The target is a four helix bundle protein from an Acidobacteriota bacterium.

Target sequence: MSESIVLTKAIKFALRIVALYRYLTDEKKEFVMSKQILLSGAFIAKHVNAALHARSREAFASEMYVALQKALETQLWLLLLNEAKFISNEQHQSMKDDCVEMIKLTSSISKTSHQNE

Starting binder: DEEEEKFAELLQRGLPRLFRIKNPEEAREAVREIVREFEENGFPNLKFLVTLLKLVAKVVLKQRQ

Predicted structure:
């Protein structure tokens, strides 16, 4: 089912976010933006998981909407980390591509949930 | 909210333990202890977190080669 695929992708993205967090804290000694992107990036998976355990259509849609918001926040942090020169253009583009995929998936699912009346 | 802040706190506290593992036995112990802290704080449906933490441990152990 596509819902299981979304959680799998969210977990894989969270793994990449944790790796980025480790790089920023260990190698770049950056502790402010790294904390923020860790939380927003990992929370995509948290809220997708919560949506999959929701007991109503309304709760499912609400959780998927929050997952979308966390993905949008993550995209902002990736931009800022790149602008501040903590990550290279190549690192930024690679992570952005995965983040955009999460934005598209969570947005599409959130819209479909709202359209079912 | 307070629930999100607590989840974030537990995750930030737990990840450094995974970053320092040296072998699979330490990985299993670290994952178990981190998950226990989430359970003790009342967080449900943690299979996704276990999956994530095990993947992190696998990456850390590979990087030590």
């Amino acid at each position: 089912m596509s819902e299981s695929i979304v959680l799998t992708k969210a977990i894989k993205f969270a793994l990449r976010i944790v790796a980025l967090y480790r790089y920023l804290t260990d190698e770049k000694k950056e502790f402010v933006m790294s904390k923020q992107i860790l939380l927003s990036g990992a929370f995509i998976a948290k809220h997708v998981n919560a949506a999959l355990h929701a007991r109503s259509r309304e709760a499912f849609a609400s959780e998927m909407y929050v997952a979308l918001q966390k993905a949008l926040e993550t995209q902002l942090w990736l931009l800022l980390l790149n602008e501040a020169k903590f990550i290279s253009n190549e690192q930024h583009q690679s992570m952005k591509d995965d983040c955009v995929e999460m934005i598209k998936l969570t947005s599409s699912i959130s819209k479909t949930s709202h359209q079912n009346e | 909210d307070e629930e999100e802040e607590k989840f974030a706190e537990l995750l930030q506290r737990g990840l450094p333990r995974l970053f320092r593992i040296k072998n699979p036995e330490e990985a299993r112990e670290a994952v178990r202890e981190i998950v226990r802290e989430f359970e003790e704080n009342g967080f449900p449906n943690l299979k996704f977190l276990v999956t994530l933490l095990k993947l992190v441990a696998k990456v850390v152990l590979k990087q030590r080669q």

None of these binders has been made or tested; every structure and binding outcome is a prediction.

In the starting design, Phe7 on the binder's first helix rests against target Phe43 and Lys46. Could F7I give the binder a tighter hold? No, the predicted hold is much looser. Ile7 keeps Phe43 but loses Lys46, and binder Asn45 and Phe48 also shed contacts, although a couple form elsewhere. A broad ring probably spans the two target side chains better than a short, branched group. The starting design remains the current lead.

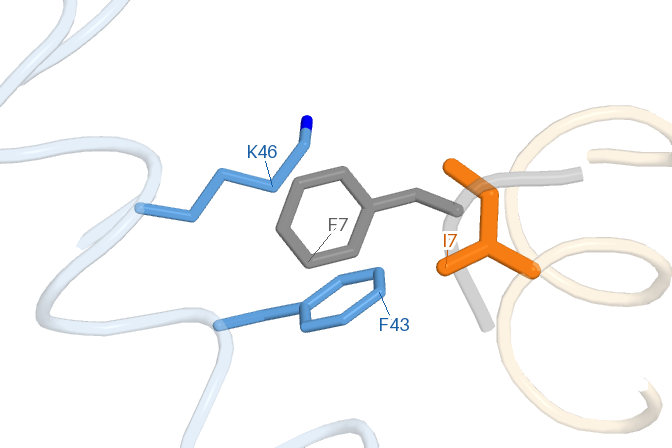
F7I beside target Phe43 and Lys46, with the old side chain gray, the new one orange and target residues blue. Here and below, any dashes link polar atoms that lie close in one sampled model; only those that persist from model to model count as bonds in the text.

Farther along that helix, binder Leu15 meets target Val18 and Leu38. True or false: the L15V variant binds less tightly than the current lead? True, it is predicted to bind far less tightly. No reliable bound arrangement emerges, so we can only infer that valine is too short, or the wrong shape, to bridge these nonpolar residues.

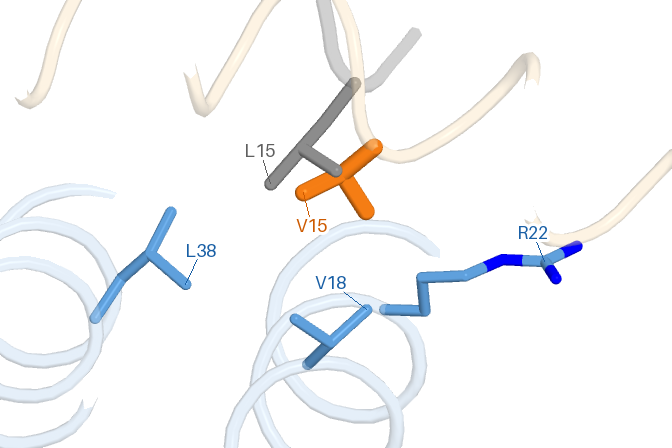
L15V with target Val18, Arg22 and Leu38.

Binder Glu4 touches target Phe43, hydrogen bonds to His47 and forms a salt bridge with Lys70. At the helix's other end, Phe19 lies against target Val18, Tyr21 and Arg22. Does E4Q with F19Q leave affinity intact? No, predicted affinity drops sharply, and the binder's placement becomes uncertain. Losing either the charge or the aromatic ring could be responsible.

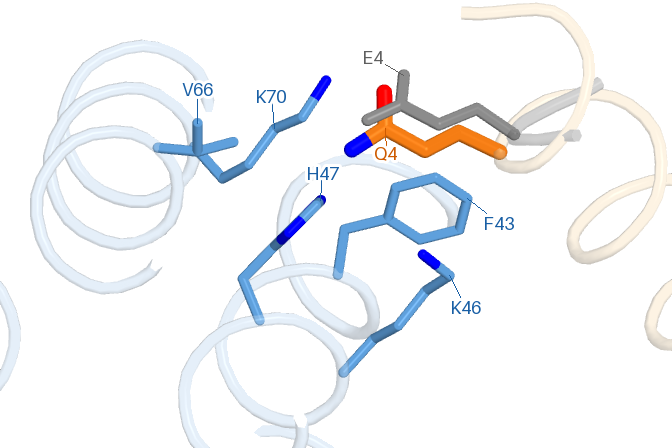
E4Q, overlaid on the earlier design's pose, with target Phe43, Lys46, His47, Val66 and Lys70.

One turn from Glu4 and its polar contacts, binder Ala8 touches target Leu39. Would the binder bind better or worse after E4V and A8W? Much worse, according to the prediction, which finds no convincing complex. Valine cannot form a salt bridge, and tryptophan may crowd a space that suits alanine, but this round cannot separate the two effects.

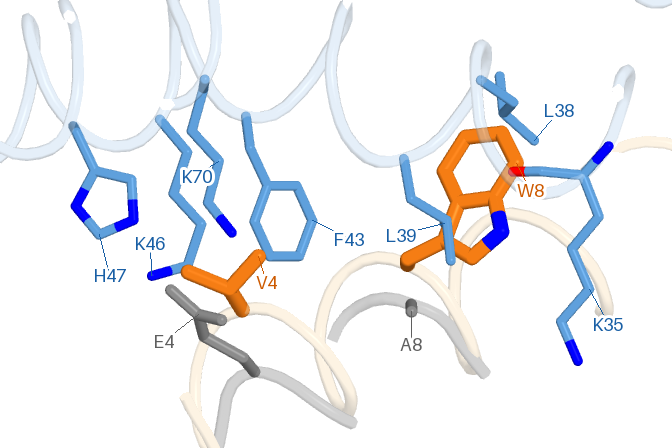
E4V and A8W, overlaid on the earlier pose, with target Lys35, Leu38, Leu39, Phe43, Lys46, His47 and Lys70.

In a binder loop, Asn45 makes a backbone hydrogen bond with target Asn49 and touches His53. Does N45D, together with A8V opposite target Leu39, improve, impair or maintain binding? It is predicted to impair it. Val8 now reaches target Lys35 and Leu38 as well, but Asp45 has no lasting contact, and binder Glu4 loses its hydrogen bond. The loop's detachment may outweigh anything valine adds.

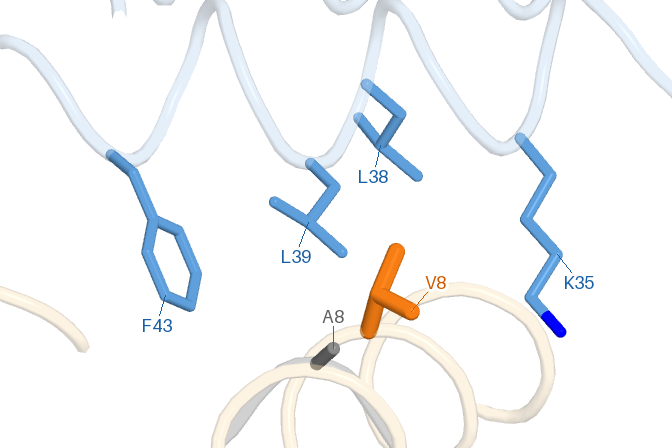
A8V with target Lys35, Leu38, Leu39 and Phe43.

On the binder's third helix, Leu52 sits against target Ala14 and Leu15. How would you describe the impact of L52W on binding? Strongly negative, the prediction says. The variant has no dependable docking position, perhaps because tryptophan's rigid double ring cannot fit where leucine lies against the target helix.

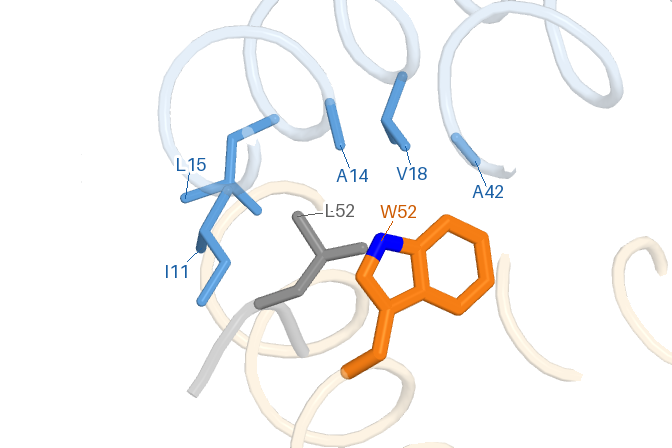
L52W with target Ile11, Ala14, Leu15, Val18 and Ala42.

A turn onward, binder Leu55 also leans on target Leu15. Could L55A tighten the hold? No, the modelled hold is far looser. Ala55 still touches that leucine, but binder Asn45 loses its hydrogen bond, Phe48 leaves target Leu7, and Leu52 leaves target Ala14. The larger side chain may help seat this whole stretch of the binder.

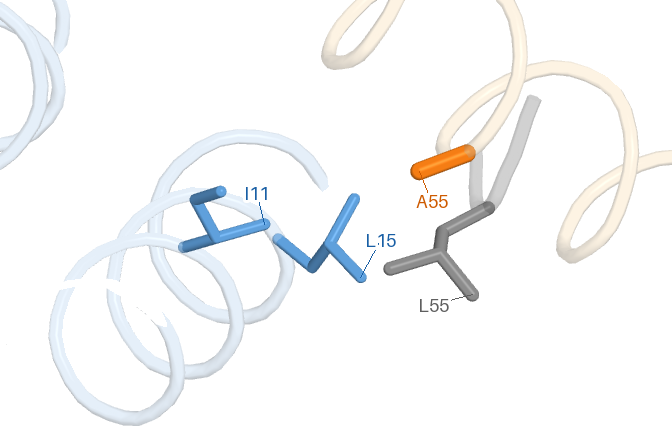
L55A with target Ile11 and Leu15.

Recall that binder Glu4 pairs with target Lys70, while Leu52 covers target Ala14 and Leu15. True or false: a variant with E4K and L52K binds less tightly? True, and by a wide predicted margin, with no clear binding mode. One lysine probably faces a like charge and the other a nonpolar patch, and either could be costly.

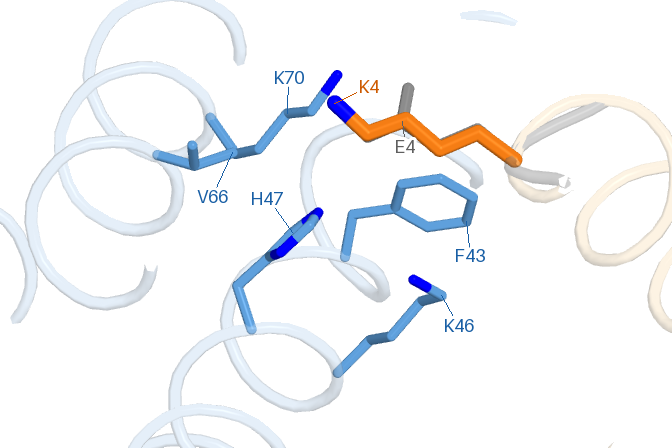
E4K, overlaid on the earlier pose, with target Phe43, Lys46, His47, Val66 and Lys70.

Phe48, on the binder's third helix, contacts target Leu7, Ile11, Ala45, Lys46 and Asn49. Does F48W leave affinity intact? In fact, predicted affinity increases. Trp48 keeps all those partners except Leu7, while binder Glu4 loses its hydrogen bond to target His47. The contacts alone do not explain the gain, though a larger ring may cover this broad site more fully. The F48W variant becomes the current lead.

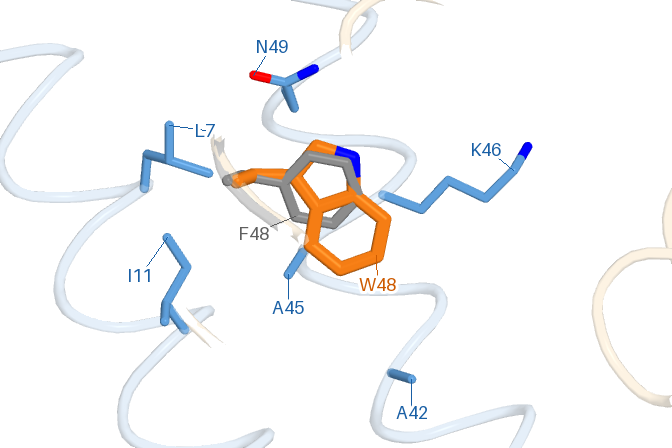
F48W with target Leu7, Ile11, Ala42, Ala45, Lys46 and Asn49.

Nearby, binder Thr51 touches target Ile11. Would binding be better or worse after T51R? Neither, it is expected to be similar. Arg51 keeps Ile11 and adds a hydrogen bond to target Thr8, whose benefit may be offset by the cost of restraining a long, flexible side chain. The current lead is unchanged.

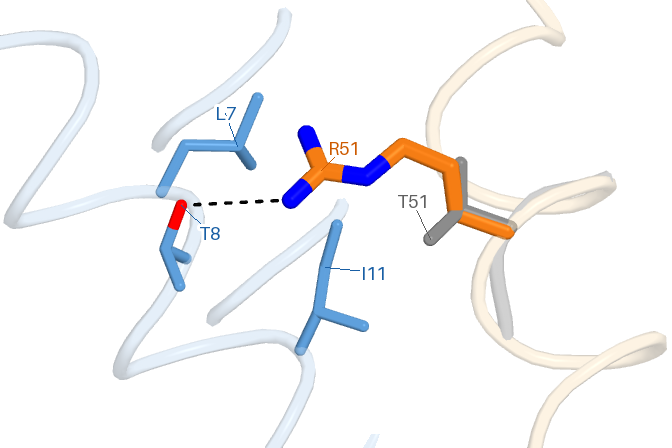
T51R with target Leu7, Thr8 and Ile11.

Back on the first helix, binder Leu11 touches target Leu38, and binder Leu15 now meets Val18, Tyr21 and Leu38. Would you estimate that L11K with L15I improves, impairs or maintains binding? It impairs predicted binding severely, leaving no trustworthy pose. A charge beside Leu38 and a change of branching at position 15 could each disturb this nonpolar cluster.

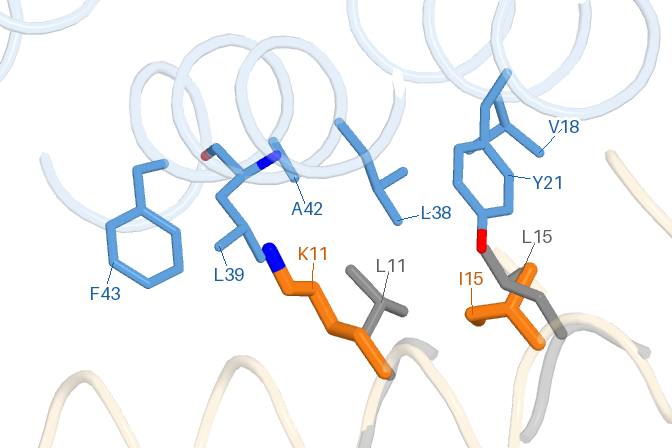
L15I and L11K, overlaid on the earlier pose, with target Val18, Tyr21, Leu38, Leu39, Ala42 and Phe43.

Consider again the binder's loop, where Asn45 engages target Asn49 and His53. What is the impact of N45H alone? Negative, as predicted here. His45 makes no stable contact with the target, just as aspartate made none. Asparagine's small, neutral amide may suit the loop geometry that allows the backbone hydrogen bond.

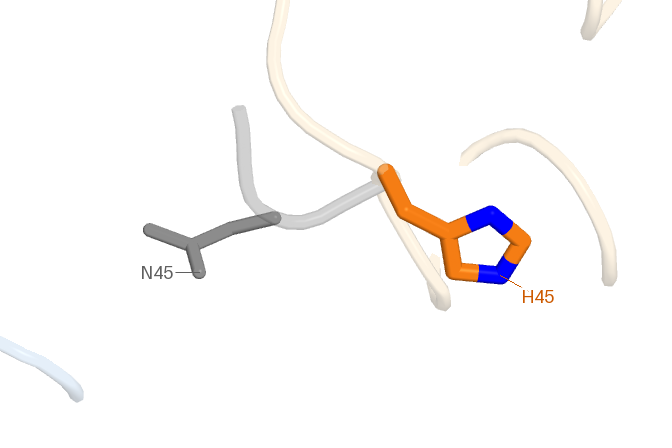
N45H, with the old binder overlaid on the new pose and no target residue close enough to draw.

Binder Leu15 lies against target Val18, Tyr21 and Leu38, and binder Leu52 against target Ala14 and Leu15. Could L15K with L52F give a tighter hold? No, the computed hold is much weaker, and the binder cannot be placed with confidence. Burying a charge and forcing a ring into a leucine's space are both plausible causes.

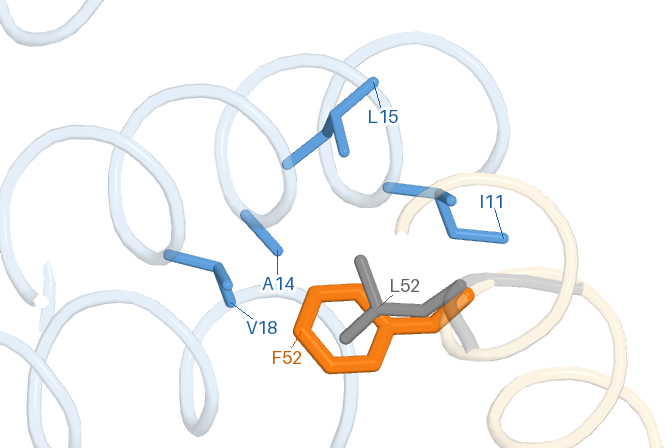
L52F, overlaid on the earlier pose, with target Ile11, Ala14, Leu15 and Val18.

Binder Leu11 touches only target Leu38, while Gln63, near the end of the third helix, hydrogen bonds to target Arg22. True or false: the variant with L11F and Q63E binds less tightly than the current lead? False; it is predicted to bind more tightly. Phe11 reaches target Ala42 as well as Leu38, and Glu63 forms a salt bridge with Arg22. Binder Gln12 picks up target Leu39, although Phe19 loses a backbone hydrogen bond to Arg22. Fuller packing, charge pairing or both may be helping. Both substitutions join F48W in the current lead.

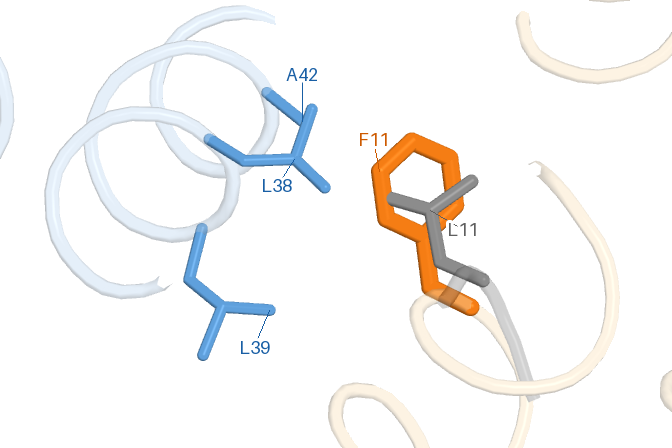
L11F with target Leu38, Leu39 and Ala42.

On the third helix, binder Thr51 still touches target Ile11, and Lys54 has no persistent target partner. Does T51R with K54R leave affinity intact? More than that, modelled affinity rises. Arg51 again keeps Ile11 and hydrogen bonds to target Thr8, Arg54 finds no steady partner, and binder Trp48 loses Ile11. These contacts do not explain the improvement. T51R alone made little difference in an earlier lead, so the gain could reflect K54R, the pair or the changed background. Both are carried forward.

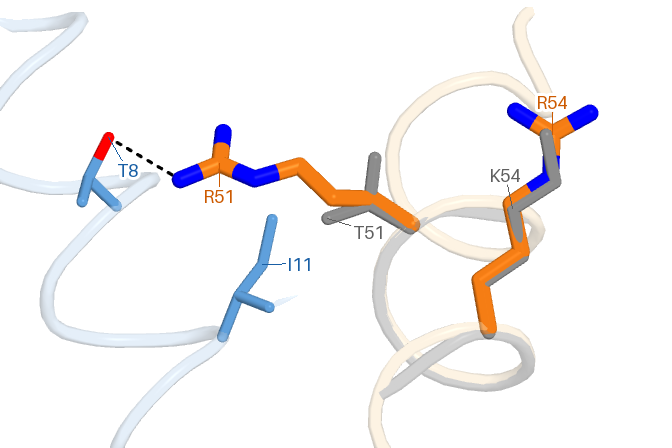
T51R and K54R with target Thr8 and Ile11.

Now take L52I, which exchanges the binder leucine facing target Ala14 and Leu15 for its isomer. Would the binder bind better or worse? Far worse, by prediction. Ile52 keeps Ala14 but trades target Leu15 for Ile11. On the first helix, Glu4 loses the lead's polar links to target Lys46 and His47, and Phe11 loses a contact with target Phe43. Shape seems to matter here as well as size, and moving one branch may shift how both helices sit.

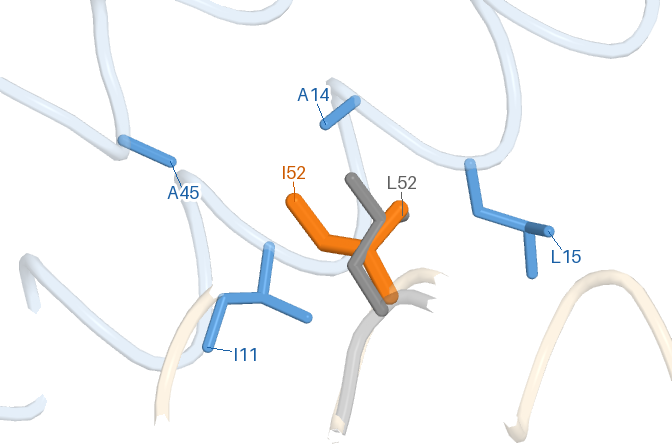
L52I with target Ile11, Ala14, Leu15 and Ala45.

Binder Phe19 covers target Val18, Tyr21 and Arg22, and Leu52 covers target Ala14 and Leu15. Do F19L and L52A together improve, impair or maintain binding? They are expected to impair it greatly, and no well-defined complex results. Both remove nonpolar surface, probably leaving gaps, though neither can be singled out.

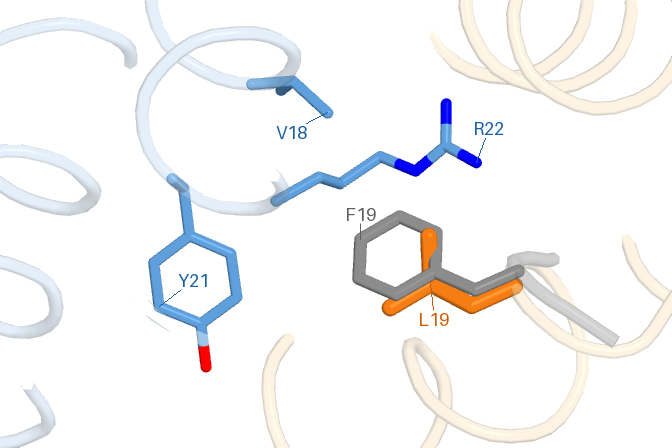
F19L, overlaid on the earlier pose, with target Val18, Tyr21 and Arg22.

Binder Asn45 links the loop to target Asn49 and His53, whereas Leu53 on the third helix has no regular target contact. How would you describe the impact of N45G with L53N? Very negative in the prediction, with the bound position unresolved. Glycine may loosen the loop, and asparagine may destabilize the binder's own helix or core. Neither is kept.

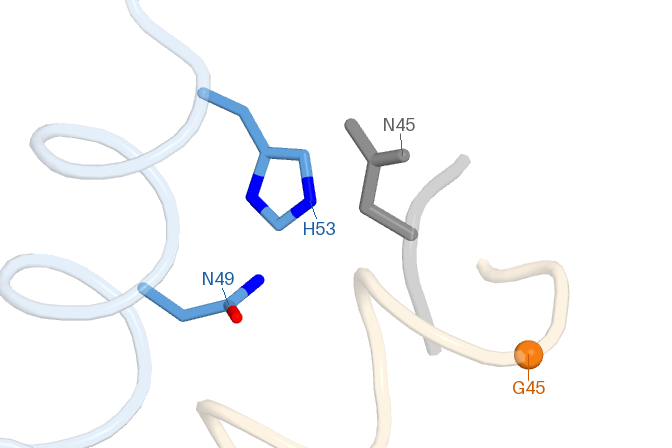
N45G, overlaid on the earlier pose, with target Asn49 and His53.

The best design overall carries L11F, F48W, T51R, K54R and Q63E. It is predicted to bind far better than the starting design, with a confidently modelled interface.

Final binder: DEEEEKFAELFQRGLPRLFRIKNPEEAREAVREIVREFEENGFPNLKWLVRLLRLVAKVVLKERQ

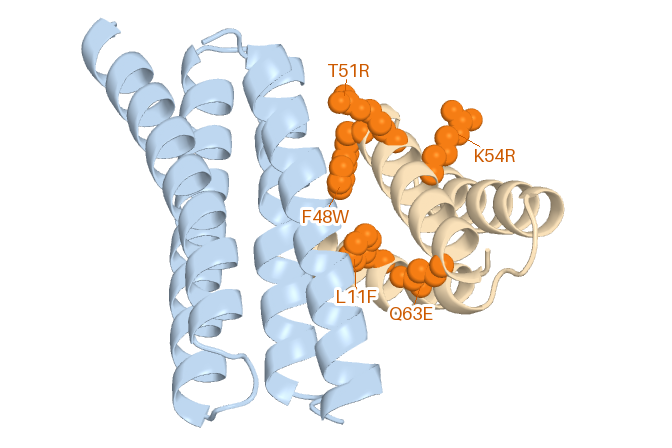
The final complex, with the target pale blue, the binder pale orange and side chains that differ from the start as orange spheres.

So what does this target want from a binder? The predictions favor two helices presenting closely fitted nonpolar side chains. On the first, Phe7 and Phe11 cover the region around target Leu38, Ala42, Phe43 and Lys46, while Leu15 and Phe19 gather around target Val18. On the third, a large aromatic at position 48 lies by target Ala45, Lys46 and Asn49, and Leu52, Leu55, Val56 and Val59 surround target Leu15.

Around that core, the favored design pairs Glu4 with target Lys46 and Lys70, Glu63 with target Arg22, and Asn45 with target Asn49. It also has Arg51, reaching target Thr8, and Arg54, though these arginines, like Phe11 and Glu63, show a predicted gain only as a pair.

The predictions argue most directly against shrinking binder positions 7, 15 or 55, replacing Asn45, or reshaping Leu52, where even isoleucine fares badly. Lysine in the nonpolar face also looks unfavorable, although that evidence comes only from combined substitutions.